A binder at this site on the DUF6310 domain-containing protein from Cystobacterineae had to meet two kinds of chemistry at once. A target helix presented aromatic and aliphatic side chains, while the charged and polar groups around them needed either partners or continued access to water. Nothing here was measured: all structures and binding outcomes were computational predictions.

Target sequence: MYVNGKSFDALQLATRTLWEVKTDNFDKHSPRSRKFLAEVKLPEIRRERMLAEECGYKFVVGVRSAAHKEALLALDRSLKIVVMDWC

Starting design, a minibinder of 92 residues: SVDSLTPIEAADRFWDLLYDAAEKVGLTDLNKAIELFAELARDGSPKKIRQVRKEFIAYGRELLEAGGVKFGKDELKLAEIAFDVMARVAMN

Folding the sequences together gives this model.
Amino acid sequence: MYVNGKSFDALQLATRTLWEVKTDNFDKHSPRSRKFLAEVKLPEIRRERMLAEECGYKFVVGVRSAAHKEALLALDRSLKIVVMDWC
Amino acid sequence: SVDSLTPIEAADRFWDLLYDAAEKVGLTDLNKAIELFAELARDGSPKKIRQVRKEFIAYGRELLEAGGVKFGKDELKLAEIAFDVMARVAMN
């Protein structure tokens, strides 16, 4: 789904929500590696959110584990993150 | 040995080495390395990948040596694997 020059992974039409899904094996990394992983991804996640919101969409990050969600929220509490444990 | 580690384990070991060295020399973060991978997120061309790989390995060598760790062939292999793992994350 292309919005504002960026391809997003999914769109929920009913809620006008764009999704970006991170499938990394986050939980297999050590705590220090998890910290670095989250820090590397944060600038791009913030940019994706800005691009979505500029066009009137809500923005959600999908992750595979609670540990990944917690690592990102520790860096930016305003992120909307859903744990997709069904994958 | 390094050859017995999975890519994730090897990358994790390299990050531990870097953070330990950073602490020894008084660095509070690895922001320079973070910015290198941010460049790949913006431009994942083969040329940029080769440039960032070279800069990351040089950064890792300088930091580990400043922290008292000899940067030999095992450390180089760990750095290369850590780059490959993290570059995939940054460009995904």

At the start, the binder's first helix lay against target K28, H29, S30, R32, S33 and F36. Its second and fourth helices covered target F36, L37 and V40, and its C-terminal end reached target K41. Each trial was made from the best design so far.

In trial 1, predicted affinity for the target after F37L was about unchanged. On binder helix 2, leucine rested against target F36 and V40 just as phenylalanine had, which suggested that an aromatic ring was dispensable there. The starting design was retained.

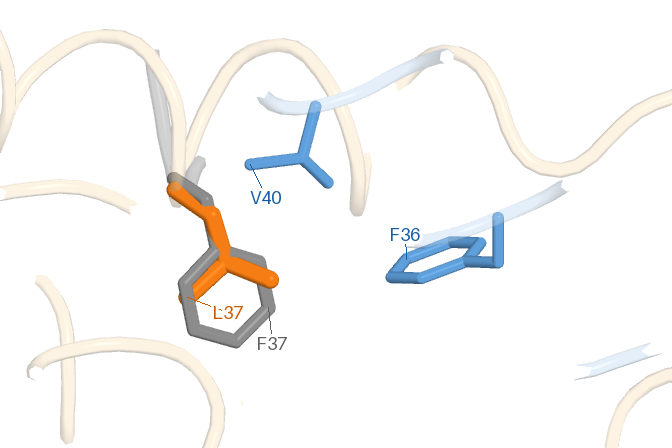
Binder F37L beside target F36 and V40, with the old side chain gray, the new one orange and target residues blue. In every panel, a dashed line is a polar contact in that particular model; the text goes by what most predictions agree on, which may be fewer bonds.

The N92D variant of trial 2 was predicted to bind about as strongly as the starting design and was not kept. The binder's terminal asparagine had made a backbone hydrogen bond to target K41. Aspartate lost that bond and brought a negative charge near target D24, apparently at little net cost.

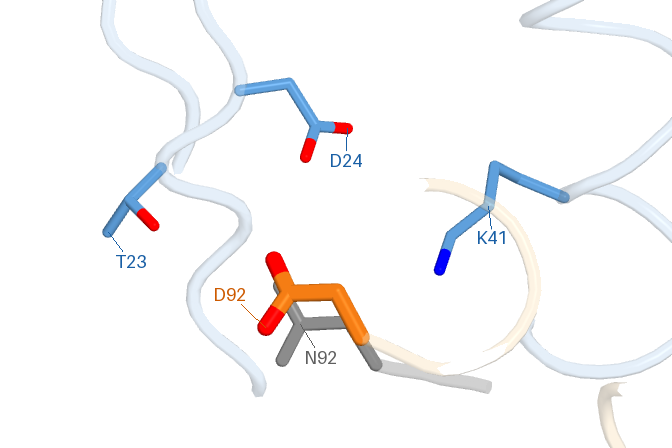
Binder N92D with target T23, D24 and K41.

Modelled binding after E23K, in trial 3, stayed about the same, and the mutation was set aside. Glutamate on binder helix 1 had only grazed target R32, and lysine found no lasting partner. The position was probably too peripheral for a charge reversal to matter.

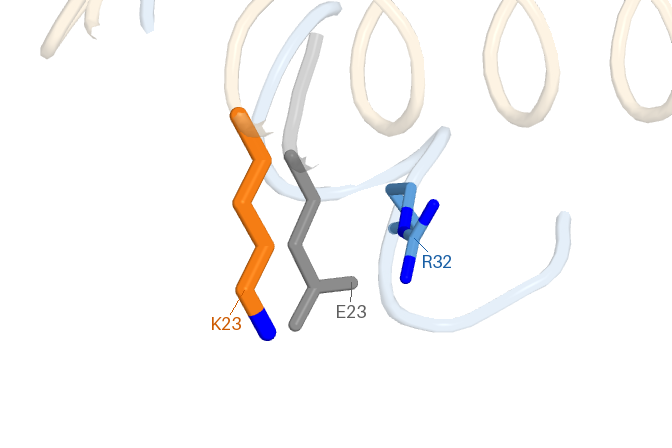
Binder E23K with target R32.

When trial 4 introduced N92E, predicted binding was left essentially unchanged. Glutamate preserved the backbone hydrogen bond to target K41 and added hydrogen bonds to target T23, including its backbone. It also sat near the like-charged target D24, which may have cancelled any gain. The starting design stayed in place.

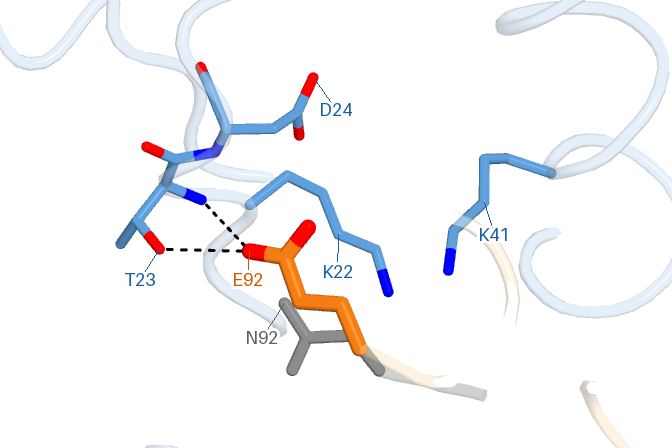
Binder N92E with target K22, T23, D24 and K41.

In trial 5, A90W appeared neutral for predicted binding and was not carried forward. Alanine on binder helix 4 had scarcely reached target V40 and K41, whereas tryptophan lay against both and against E44. However, binder V89 lost its contact with target L37 and its backbone hydrogen bond to K41, so the large ring seemed to trade one set of contacts for another.

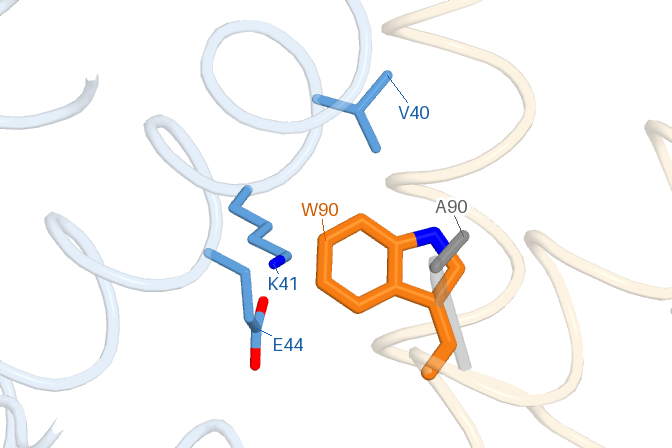
Binder A90W with target V40, K41 and E44.

The Y19S, I34N and F37H variant of trial 6 was dropped, with weaker predicted binding. Binder Y19 had leaned on target R32, while I34 and F37 on helix 2 had covered target F36 and V40. Polar replacements plausibly suited that hydrophobic surface less well, but the variant could not be placed reliably, and no single mutation could be blamed.

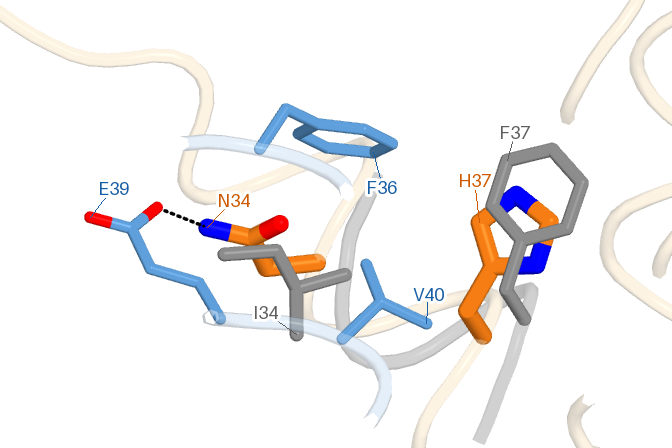
Binder I34N and F37H with target F36, E39 and V40.

In trial 7, predicted affinity after A11S, F37L and M86D improved, and all three were carried forward. Binder position 11 shifted its glancing contact from target S33 to H29. Binder L37 kept target V40 but lost F36, and D86 on helix 4 kept target F36 and L37 but lost V40. Elsewhere, binder N92 gained hydrogen bonds to target K22 and T23, while binder L30 and A33 left target F36. The new bonds may have helped, but the contacts did not readily explain a gain with aspartate beside hydrophobic residues.

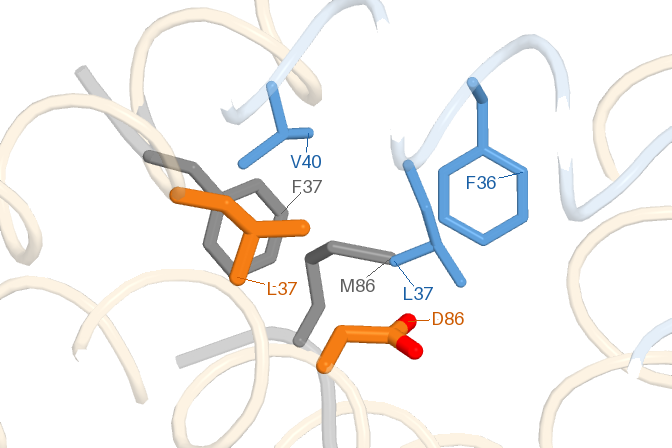
Binder M86D and F37L with target F36, L37 and V40.

The D12N and Y19M variant of trial 8 was predicted to bind far more strongly and became the best design so far. On binder helix 1, N12 kept most of aspartate's contacts but lost the hydrogen bond to target H29. M19 reached target F36 as well as R32, and binder L30 returned to F36. Better coverage of that ring was a plausible cause, although this trial alone could not separate the mutations.

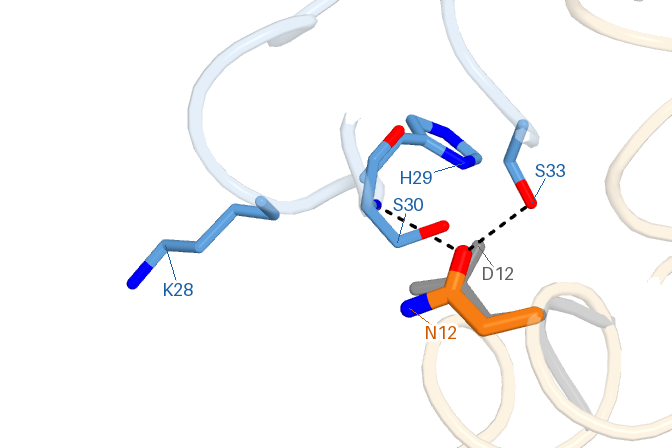
Binder D12N with target K28, H29, S30 and S33.

Modelled binding after I8D and A38V, in trial 9, fell sharply, and both were discarded. Binder I8 had nestled against target K28 and H29, while A38 had only brushed target V40. No dependable pose emerged. Aspartate may have removed useful nonpolar contact, or valine may have crowded the face of helix 2.

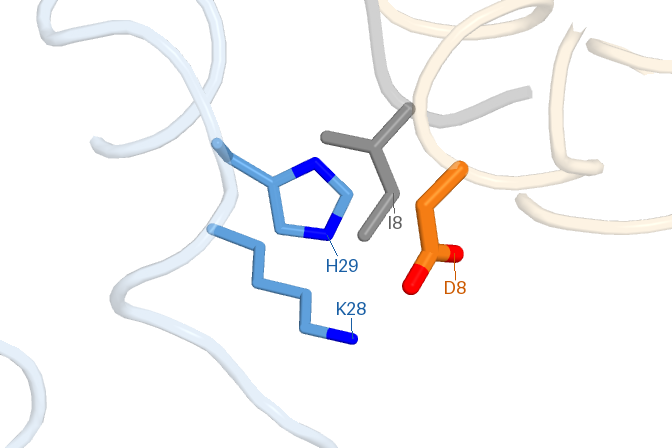
Binder I8D with target K28 and H29.

When trial 10 introduced M19Y into the best design so far, predicted binding was greatly weakened, so methionine stayed. Tyrosine touched target R32 but not F36. Binder L30 also lost F36, and N12 lost its hydrogen bond to target S33. New helix 1 contacts with target K28, R32 and S33 did not compensate. This reversal isolated position 19 and suggested that a flexible, nonpolar chain fitted between R32 and F36 better than a rigid ring.

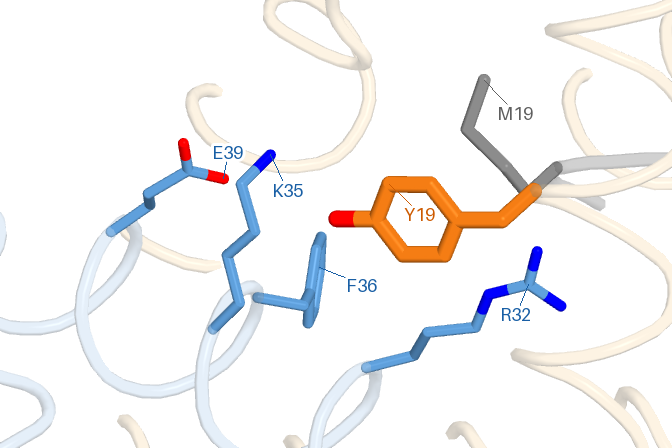
Binder M19Y with target R32, K35, F36 and E39.

In trial 11, D16G severely compromised predicted binding and was rejected. The aspartate on binder helix 1 had formed a salt bridge with target R32, and the glycine variant had no reliable placement. Glycine removes the charge and also tends to destabilize helices, so either effect could have contributed.

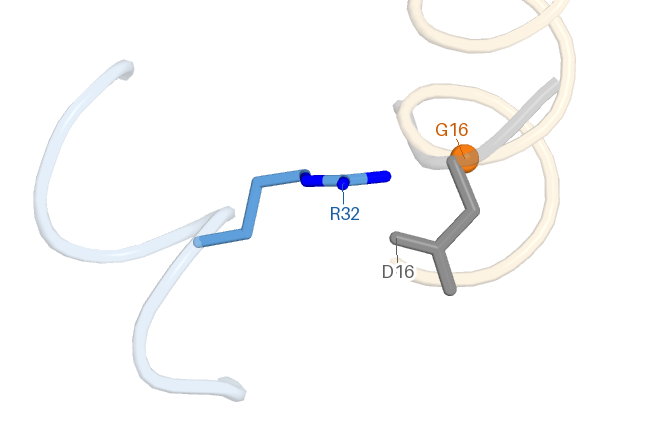
Binder D16G with target R32, the variant laid onto the earlier design's pose.

The I8M variant of trial 12 was dropped, as it was predicted to bind far worse. Isoleucine's contact with target K28 and H29 gave way to an uncertain pose. Since methionine is also nonpolar, this helix 1 position seemed to depend on isoleucine's compact, branched shape as well as its hydrophobicity.

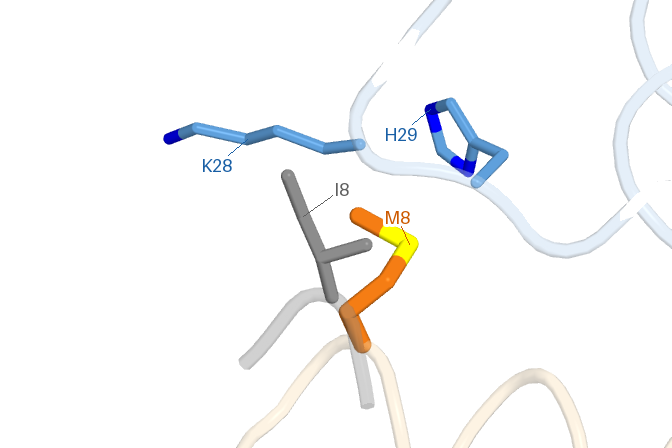
Binder I8M with target K28 and H29.

In trial 13, predicted affinity after L30A and N92E was greatly reduced, and neither was kept. Binder loop residue L30 had touched target F36, and N92 had hydrogen-bonded to target K22, T23, D24 and K41. The variant's position was unresolved. Alanine may have uncovered F36, and glutamate may have repelled D24. N92E had been neutral in the starting design, but asparagine had fewer partners then, so the loss could not be assigned to L30A alone.

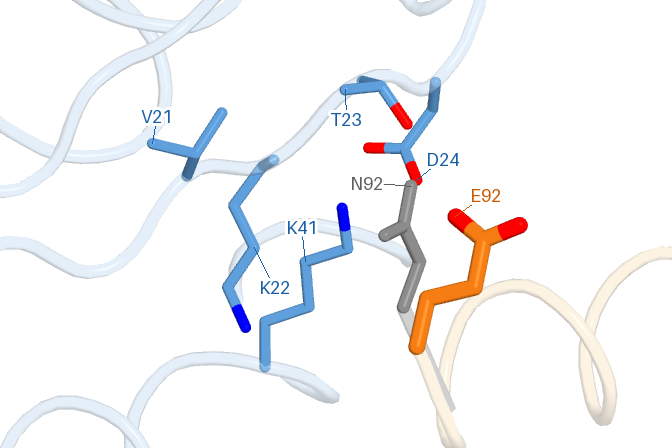
Binder N92E with target V21, K22, T23, D24 and K41.

The N12D variant of trial 14 was predicted to bind more strongly than the best design so far and replaced it. Aspartate regained the hydrogen bond to target H29 while keeping those to S33 and the backbone of S30. A carboxylate was probably the better acceptor for this cluster of donors, which implied that Y19M had driven the gain in trial 8.

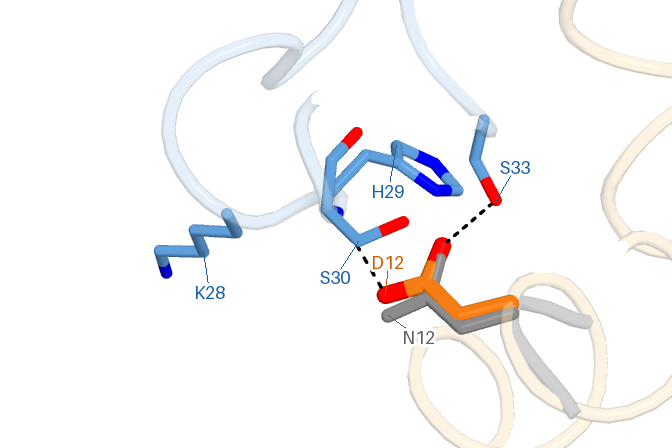
Binder N12D with target K28, H29, S30 and S33.

Modelled binding after W15V, I34K and D86N, in trial 15, was reduced, and the set was discarded. Binder V15 kept target F36 but lost S33, K34 added F36 contact and a salt bridge to target E39, and N86 stayed against target L37. Binder A33 and L37 also gained F36, while N92 lost its hydrogen bond to target T23. Losing the broad tryptophan ring may have outweighed the additions, though no mutation was tested alone.

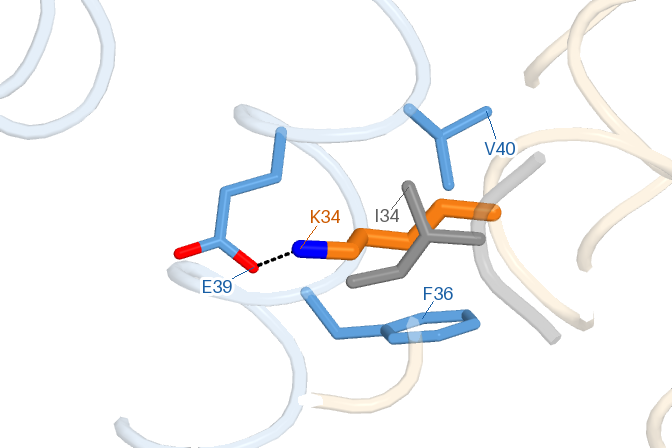
Binder I34K with target F36, E39 and V40.

When trial 16 introduced D12T, N31E and R42H, predicted binding was much weakened, and none was retained. Binder D12 had bonded to target H29, S30 and S33. On helix 2, N31 had skimmed target E39, and R42 had lain against the like-charged target R47. Without a trustworthy pose the cause remained open: threonine may have broken the hydrogen bonds, or glutamate may have repelled E39.

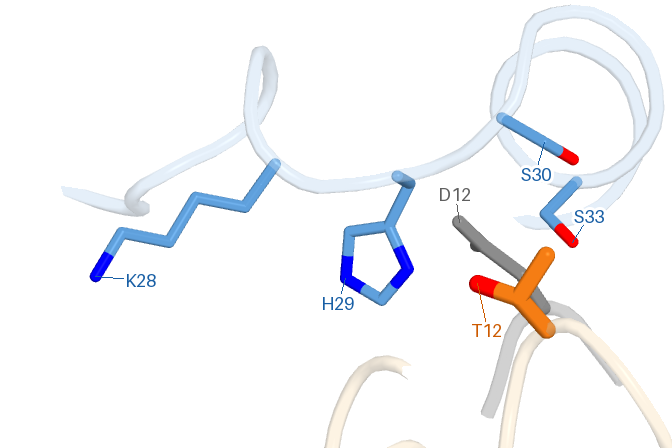
Binder D12T with target K28, H29, S30 and S33.

In trial 17, S11A, A90L and N92Q badly compromised predicted binding and were rejected. Binder S11 had lightly touched target H29 and S33, as A90 had target V40, whereas N92 had been closely bonded to target K22, T23, D24 and K41. The longer glutamine may have disrupted that network, but the variant could not be placed with confidence, and any of the three could have contributed.

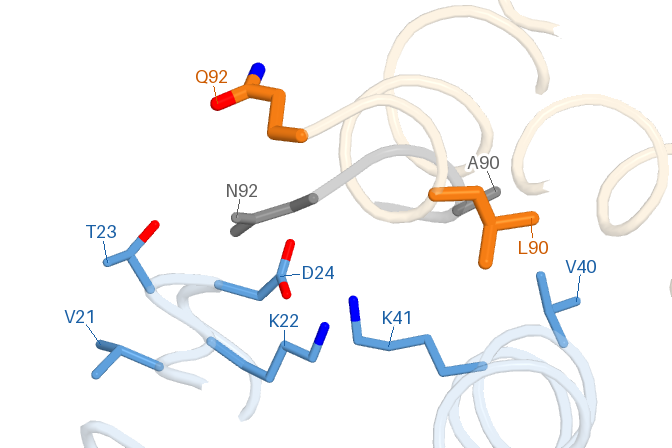
Binder N92Q and A90L with target V21, K22, T23, D24, V40 and K41, the variant laid onto the earlier design's pose.

The E23D, V89A and A90K variant of trial 18 was dropped, with far weaker predicted binding. Binder V89 had sat against target D24, L37 and K41, while E23 and A90 had made only marginal contact. The new arrangement was uncertain. Alanine may have left a gap at position 89, and lysine may have brought an unwelcome positive charge near target K41.

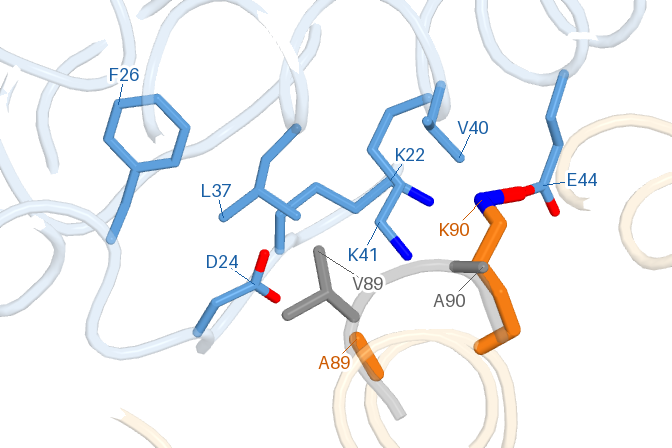
Binder V89A and A90K with target K22, D24, F26, L37, V40, K41 and E44.

The best design overall came from trial 14 and was predicted to bind far better than the start, with a confidently modelled interface. It carried A11S, Y19M, F37L and M86D, with position 12 back at its original aspartate.

Final sequence: SVDSLTPIEASDRFWDLLMDAAEKVGLTDLNKAIELLAELARDGSPKKIRQVRKEFIAYGRELLEAGGVKFGKDELKLAEIAFDVDARVAMN

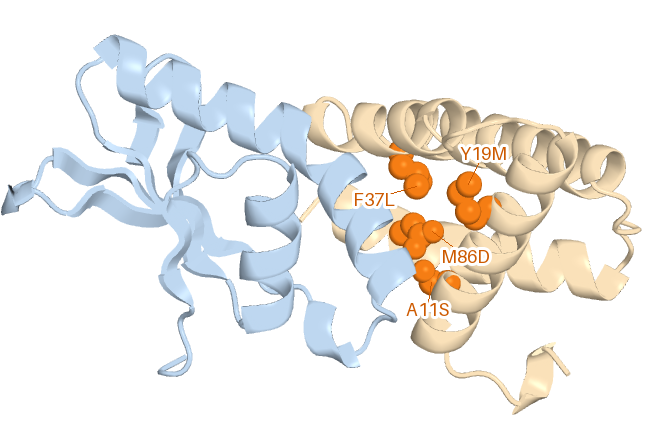
The whole final complex, with the target pale blue, the binder pale orange and side chains that differ from the start as orange spheres.

The predictions favored a binder that surrounded target F36 and V40 with nonpolar side chains: flexible M19, together with W15 and L30, at F36, and I34 and L37 at V40. Along helix 1, they favored branched I8 against target K28 and H29, D12 as an acceptor for target H29, S30 and S33, and acidic D16, alongside D20, against target R32. At the C-terminal end, the favored design used nonpolar V89 against target L37 and K41, and the short, neutral N92 for hydrogen bonds around target T23.

Single mutations gave the firmest support to binder I8, D12, D16 and M19, arguing against methionine at 8, asparagine at 12, glycine at 16 and tyrosine at 19. Combined mutations suggested, less firmly, avoiding smaller side chains at 15, 30 and 89, polar ones at 34 and 37, and longer ones at 92 once its hydrogen bond network had formed.